# A minibinder against an endonuclease-reverse transcriptase

The starting design was a helical minibinder of 94 residues, lying across a largely helical stretch of an endonuclease-reverse transcriptase. The structures and outcomes described here were computed, so they are plausible predictions that no measurement has confirmed.

Target: MTNNTTGISTDIRVNGEKLDLINRFKYLREIIADEGSEPEILARIAQTAAALAKLKNIWNDRNIALSSNIRLMRSLVMSTFLYACESWTLTADTERRIQAMEMRCLRKLLGIAYRDRISNEEVRNRTRQAIGPHEDLLIAVKRRKLKW

Starting binder: MSELSKVFKKAAAKYGYKISDKQLELELKRGLYLHRFERLMEFEDVLSEEEQKKFDEMIEAVKNETDNEKLEEKGKETYEEMKKVLVERFKELQ

The predicted pose of the binder on its target:
């Protein structure tokens, strides 16, 4: 039965859904427009580092510990990112993307899927268990940029 | 791109980690496409189950490809198809 109880109620629900669809479509277009942007370059570095860390059995020794994989990934990402970001201005948006990138890489190395609903705090705890206390990537970036 | 890969190789070598140019370019290319797919699949809820399964299979093919030219072909084809289908679904919903 089409809802004929209230035209006002139906209009409100339709208008809310239409506005949500309009906003989501705008977001989709923004994602597409980001091709070749600095955020995409960062994601490329992160994916590459994580993939290479996972391929260590092909490269060297099958028995390389998880802790070594995480250290290698972080070193590759940090060195490459600091070179690429030398001319970038750190904004709140850039800082958010750096943290998101690090979390994605750590999840991949720890074998954590999105559906596991593991918080960023817990990801950091597991990383600490594997490599001990460590500096967040964002903090390391800020420290390095202050050196000029 | 080649500037970034040079920096990546220098950083890797600093830590005793060797990677061939061919393998690095393959992984950089894979990383680009997988990132793009992840962003677009944030909208998977507007896709049918059949479309979701199709894209999952295409993404898996990109994850497993070991040839540079085939990876580029598969990555580009998948990304363009995702963009096309998602744009069509949003236009239909409006």
């Amino acid at each position: 039965m089409t809802n004929n109880t209230t035209g006002i109620s139906t209009d409100i629900r339709v208008n809310g859904e239409k506005l949500d669809l309009i906003n989501r479509f705008k977001y989709l277009r923004e994602i597409i427009a980001d091709e070749g942007s600095e955020p995409e370059i960062l994601a490329r570095i992160a994916q590459t580092a994580a993939a290479l860390a996972k391929l260590k059995n092909i490269w060297n020794d099958r028995n390389i510990a998880l802790s070594s994989n995480i250290r290698l990934m972080r070193s590759l990402v940090m060195s490459t990112f600091l070179y690429a970001c030398e001319s970038w201005t750190l904004t709140a948006d850039t800082e958010r993307r750096i943290q998101a990138m690090e979390m994605r890489c750590l999840r991949k190395l720890l074998g954590i899927a999105y559906r596991d609903r593991i918080s960023n705090e817990e990801v950091r705890n597991r990383t600490r268990q594997a490599i001990g206390p460590h500096e967040d990537l964002l903090i390391a970036v800020k420290r390095r940029k202050l050196k000029w | 791109m080649s500037e970034l890969s040079k920096v990546f190789k220098k950083a890797a070598a600093k830590y005793g980690y060797k990677i061939s140019d061919k393998q690095l370019e393959l992984e950089l290319k894979r990383g680009l496409y997988l990132h793009r797919f992840e962003r677009l699949m944030e909208f998977e809820d507007v896709l049918s189950e059949e479309e979701q399964k199709k894209f999952d299979e295409m993404i898996e093919a990109v994850k497993n490809e070991t040839d540079n030219e085939k990876l580029e072909e598969k990555g580009k084809e998948t990304y363009e198809e995702m963009k096309k289908v998602l744009v069509e679904r949003f236009k239909e919903l409006q």

The binder's first helix rested on target Leu76, Thr80 and Tyr83. Its second ran past target Thr48 and Arg44 toward Tyr27, and its fourth covered target Leu21, Phe25 and Leu28. Each step made one change to the template, meaning the best design up to that point.

## The first and fourth helices

The first step, p.Phe8Thr, decreased predicted affinity. In the binder's first helix, Phe8 had lain against target Ile45, Thr48, Ala49, Leu52, Leu76 and Thr80. The variant could not be placed reliably, probably because small, polar threonine left this mostly nonpolar surface uncovered. Phe8 stayed.

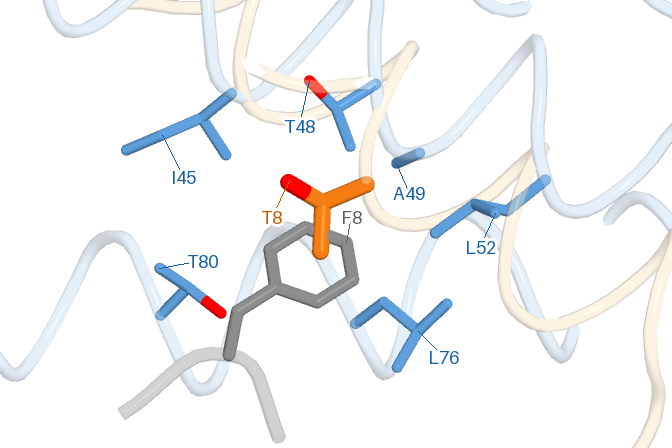
The p.Phe8Thr variant laid onto the earlier pose near target Leu52, Leu76 and Thr80, with the old side chain gray, the new one orange and target residues blue. Only one of the repeated predictions is pictured each time, with dashes for its possible hydrogen bonds; the text follows the consensus of the predictions, so the two can differ.

With p.Val87Pro, predicted affinity fell sharply. Binder Val87 had touched target Phe25, and its replacement left the binding mode uncertain. Proline lacks the backbone NH needed for helical hydrogen bonding, so it may have distorted the fourth helix. The change was discarded.

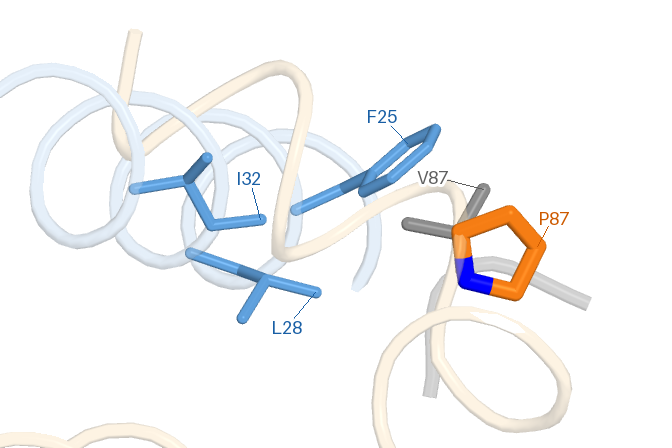
The p.Val87Pro variant laid onto the earlier pose, with target Phe25, Leu28 and Ile32.

In the same helix, p.Tyr79Arg increased predicted affinity and entered the template. Tyr79 had leaned on target Glu35 and hydrogen-bonded to it, whereas arginine found no lasting partner. The binder shifted: its Leu4 traded target Ile45 for Arg44 and Gln47, its Phe8 traded Ala49 for Ala51, and its Tyr17 left Trp59. Removing the ring may have allowed a better overall fit.

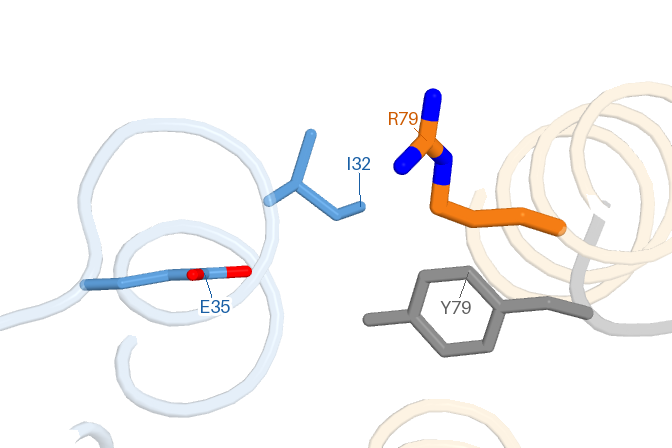
The p.Tyr79Arg change, with target Ile32 and Glu35.

## The second helix and the C-terminus

Predicted affinity rose again with p.Gln23Glu, which was retained. Gln23, in the binder's second helix, now rested against target Lys54. Glutamate kept that contact and added a salt bridge, so a charge complementary to the lysine, on a side chain of nearly identical shape, was the likely benefit.

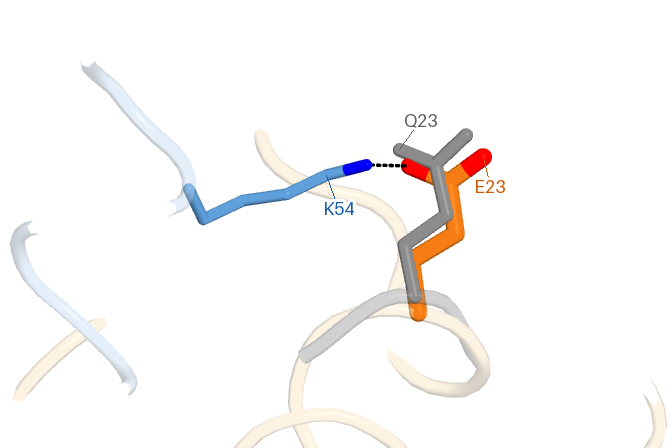
The p.Gln23Glu change, with target Lys54.

At the binder's C-terminus, p.Gln94Trp also increased predicted affinity. Glutamine had touched target Phe25, while tryptophan reached Ile22 as well, plausibly burying more of this hydrophobic patch. Elsewhere, binder Arg39 and Glu42 gained hydrogen bonds to target Tyr27, although binder Lys91 lost its contact with Phe25. Trp94 was carried forward.

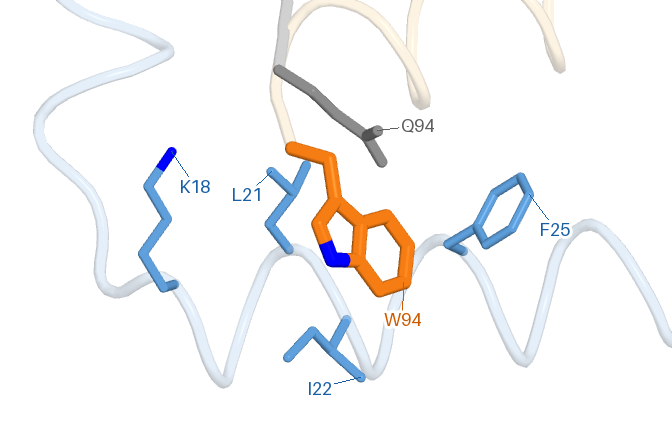
The p.Gln94Trp change, with target Leu21, Ile22 and Phe25.

The change p.Gly31Ala raised predicted affinity and joined the template. In the second helix, glycine had only grazed target Ala46 and Ala50. Alanine set its methyl group against target Gln47, and binder Leu24 gained contact with target Ala51. Both closer packing and alanine's greater preference for helices may have contributed.

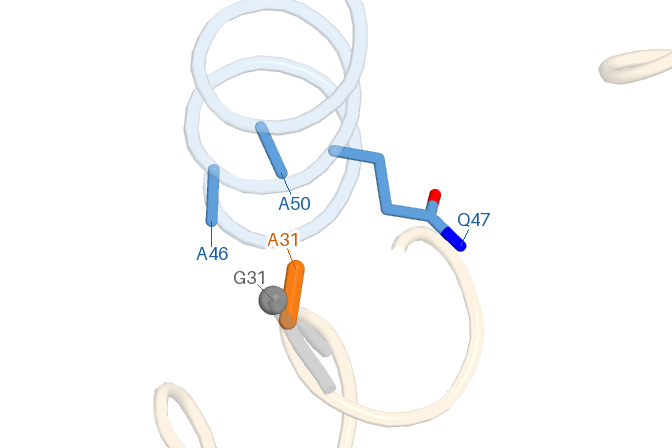
The p.Gly31Ala change, with target Ala46, Gln47 and Ala50.

## Along the target's helical face

A large decrease in predicted affinity followed p.Tyr15Phe, and the change was dropped. In the binder's first helix, both rings lay against target Leu72 and Ser75. The lost hydroxyl evidently mattered to the prediction, but the contacts did not reveal why.

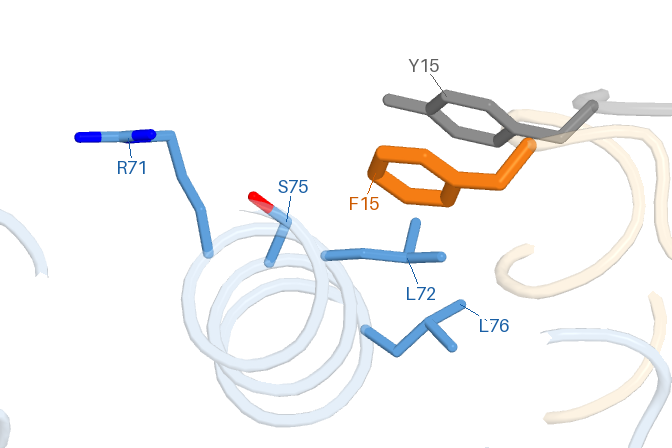
The p.Tyr15Phe change, with target Arg71, Leu72, Ser75 and Leu76.

Predicted affinity also dropped steeply with p.His35Asp. From the second helix, His35 had covered target Leu42, Ala43 and Ala46, and without it no dependable binding mode emerged. A short carboxylate was probably a poor match for these nonpolar side chains, which could not repay its loss of hydration. Histidine remained.

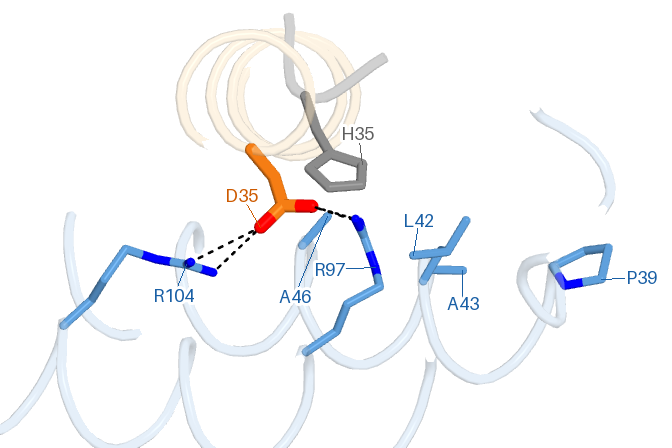
The p.His35Asp change, with target Leu42, Ala43 and Ala46.

Near the start of the first helix, p.Leu4Asn greatly decreased predicted affinity and was rejected. Leucine had nestled among target Arg44, Gln47, Thr80 and Tyr83, whereas the variant's placement was uncertain. Although those residues carry polar groups, their carbon-rich portions presumably suited leucine better than an amide.

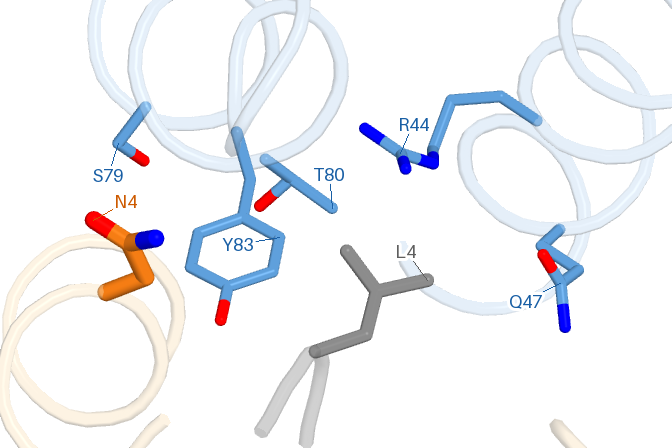
The p.Leu4Asn variant laid onto the earlier pose, with target Arg44, Gln47, Thr80 and Tyr83.

One turn along, p.Val7Lys lowered predicted affinity severely. Valine had sat against target Ser79 and Tyr83, but lysine merely brushed target Leu76, Ser79 and Thr80. The binder moved, making new contacts through its Ala11 and Leu28 while its Leu4 lost target Arg44 and Gln47 and its Phe8 lost Ala51. A long, charged side chain seemed to disturb the seating of this helix, and Val7 was kept.

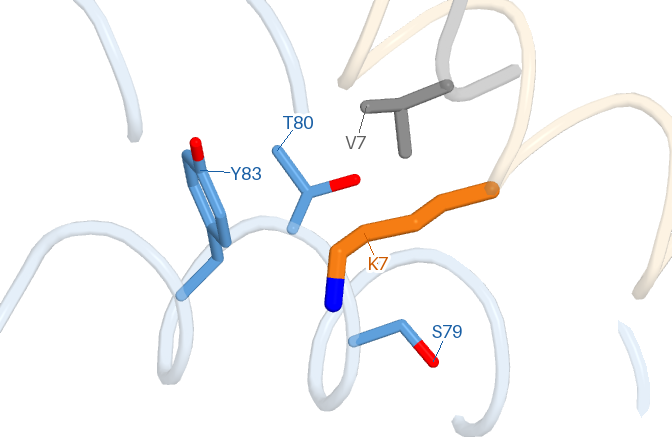
The p.Val7Lys change, with target Ser79, Thr80 and Tyr83.

The change p.Phe8Ile decreased predicted affinity and was set aside. In this template, binder Phe8 spanned target Ala51, Leu52, Leu55, Leu76 and Thr80. Isoleucine held Ala51 and Thr80 but reached none of the leucines. Together with the threonine result, this suggested that the site needed the ring's reach as well as its hydrophobicity.

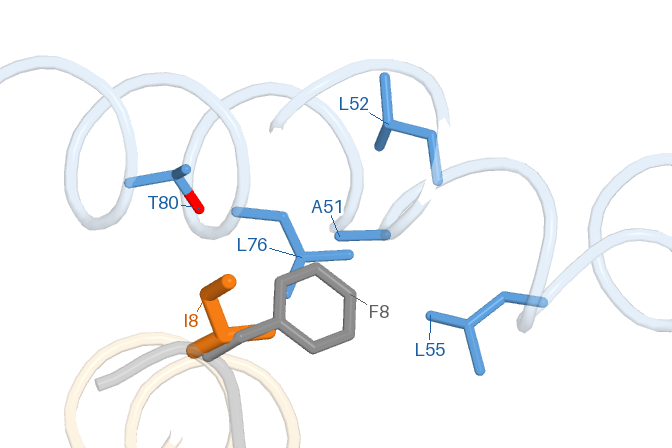
The p.Phe8Ile change, with target Ala51, Leu52, Leu55, Leu76 and Thr80.

With p.Glu23Ile, predicted affinity decreased greatly, so the template kept glutamate. The salt bridge to target Lys54 vanished, and isoleucine made no persistent contact in its place. The hydrogen bond from binder Glu42 to target Tyr27 was also lost. Glutamate's advantage over both glutamine and isoleucine pointed to the value of its charge.

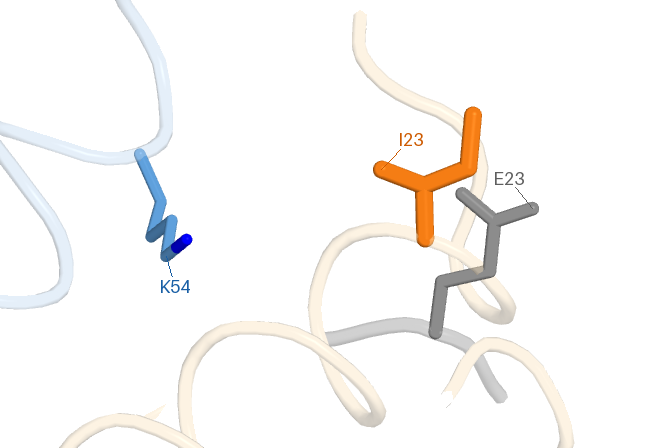
The p.Glu23Ile change, with target Lys54.

## Around the target's Ile32, Phe25 and Tyr83

Predicted affinity was essentially unchanged by p.Arg79Val, which was not adopted. By now, binder Arg79 hydrogen-bonded to the backbone of target Ile32, while valine had no stable contact. That bond therefore appeared dispensable, supporting the idea that the earlier gain owed more to removing tyrosine than to adding arginine.

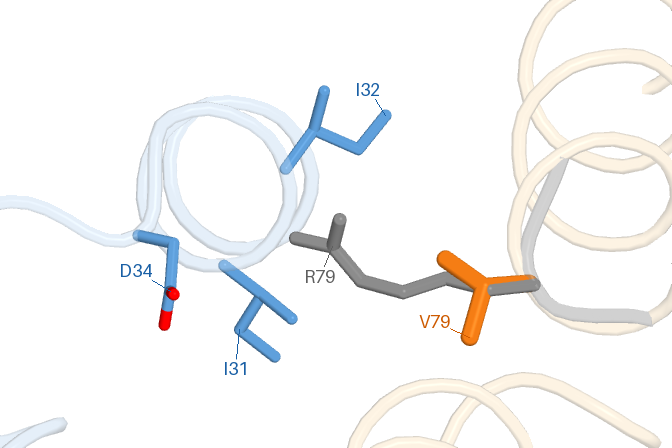
The p.Arg79Val change, with target Ile31, Ile32 and Asp34.

The reversion p.Trp94Gln caused a large decrease in predicted affinity. Glutamine still touched target Phe25 but no longer reached Ile22, reinforcing the case for a broad hydrophobic side chain at the binder's terminus. Tryptophan stayed.

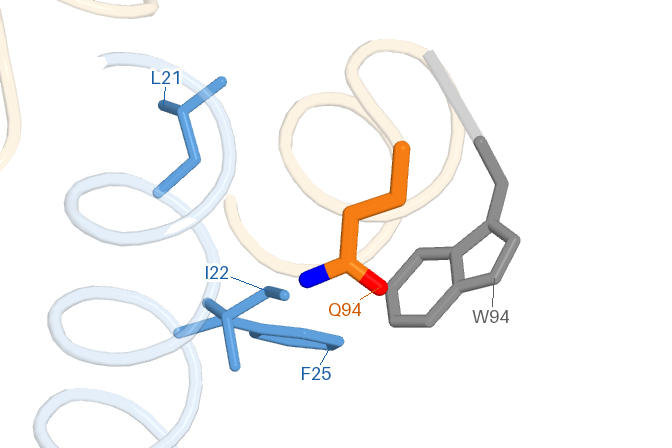
The p.Trp94Gln change, with target Leu21, Ile22 and Phe25.

Back in the first helix, p.Val7Leu left predicted affinity about level. Leucine maintained the contact with target Tyr83 but not Ser79. Binder Ala11 gained target Leu76, while binder Leu4 lost Thr80. Unlike lysine, another aliphatic residue seemed acceptable here, but the template retained valine.

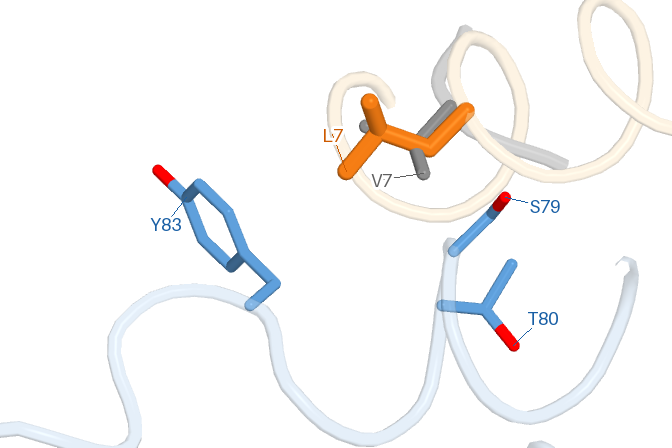
The p.Val7Leu change, with target Ser79, Thr80 and Tyr83.

## The assembled interface

The best design combined p.Gln23Glu, p.Gly31Ala, p.Tyr79Arg and p.Gln94Trp. Its predicted affinity was far above that of the starting design, and its interface was modelled with confidence.

Final binder: MSELSKVFKKAAAKYGYKISDKELELELKRALYLHRFERLMEFEDVLSEEEQKKFDEMIEAVKNETDNEKLEEKGKETREEMKKVLVERFKELW

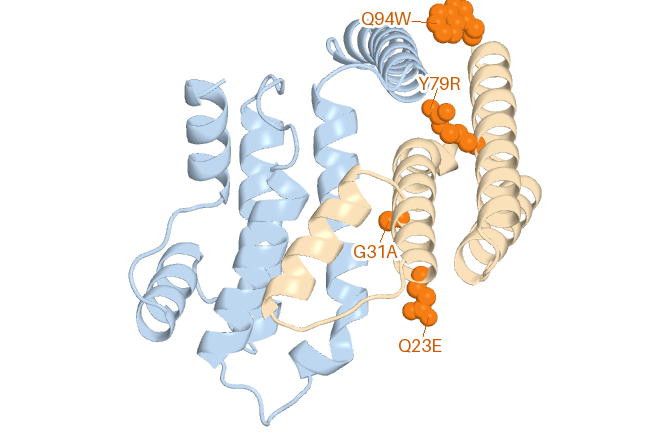
The whole final complex, with the target pale blue, the binder pale orange and the side chains that differ from the start as orange spheres.

The predictions favored nonpolar coverage at both ends of the interface. At one end, binder Phe8 spanned target Leu52, Leu55 and Leu76, supported by Leu4, valine or leucine at position 7, and Tyr15 with its hydroxyl. At the other, binder Trp94 covered target Ile22 and Phe25. Binder Phe43 and Phe90 also packed in that region, though neither was varied.

In the second helix, the preferred residues were glutamate at 23 opposite target Lys54, alanine at 31 against target Gln47, and histidine at 35 over target Leu42, Ala43 and Ala46. At binder position 79, arginine and valine served about equally, and arginine was favored over tyrosine.

The predictions argued against smaller side chains at binder positions 8 and 94, asparagine at 4, lysine at 7, phenylalanine at 15, loss of the charge at 23, aspartate at 35, and proline within the helix at 87.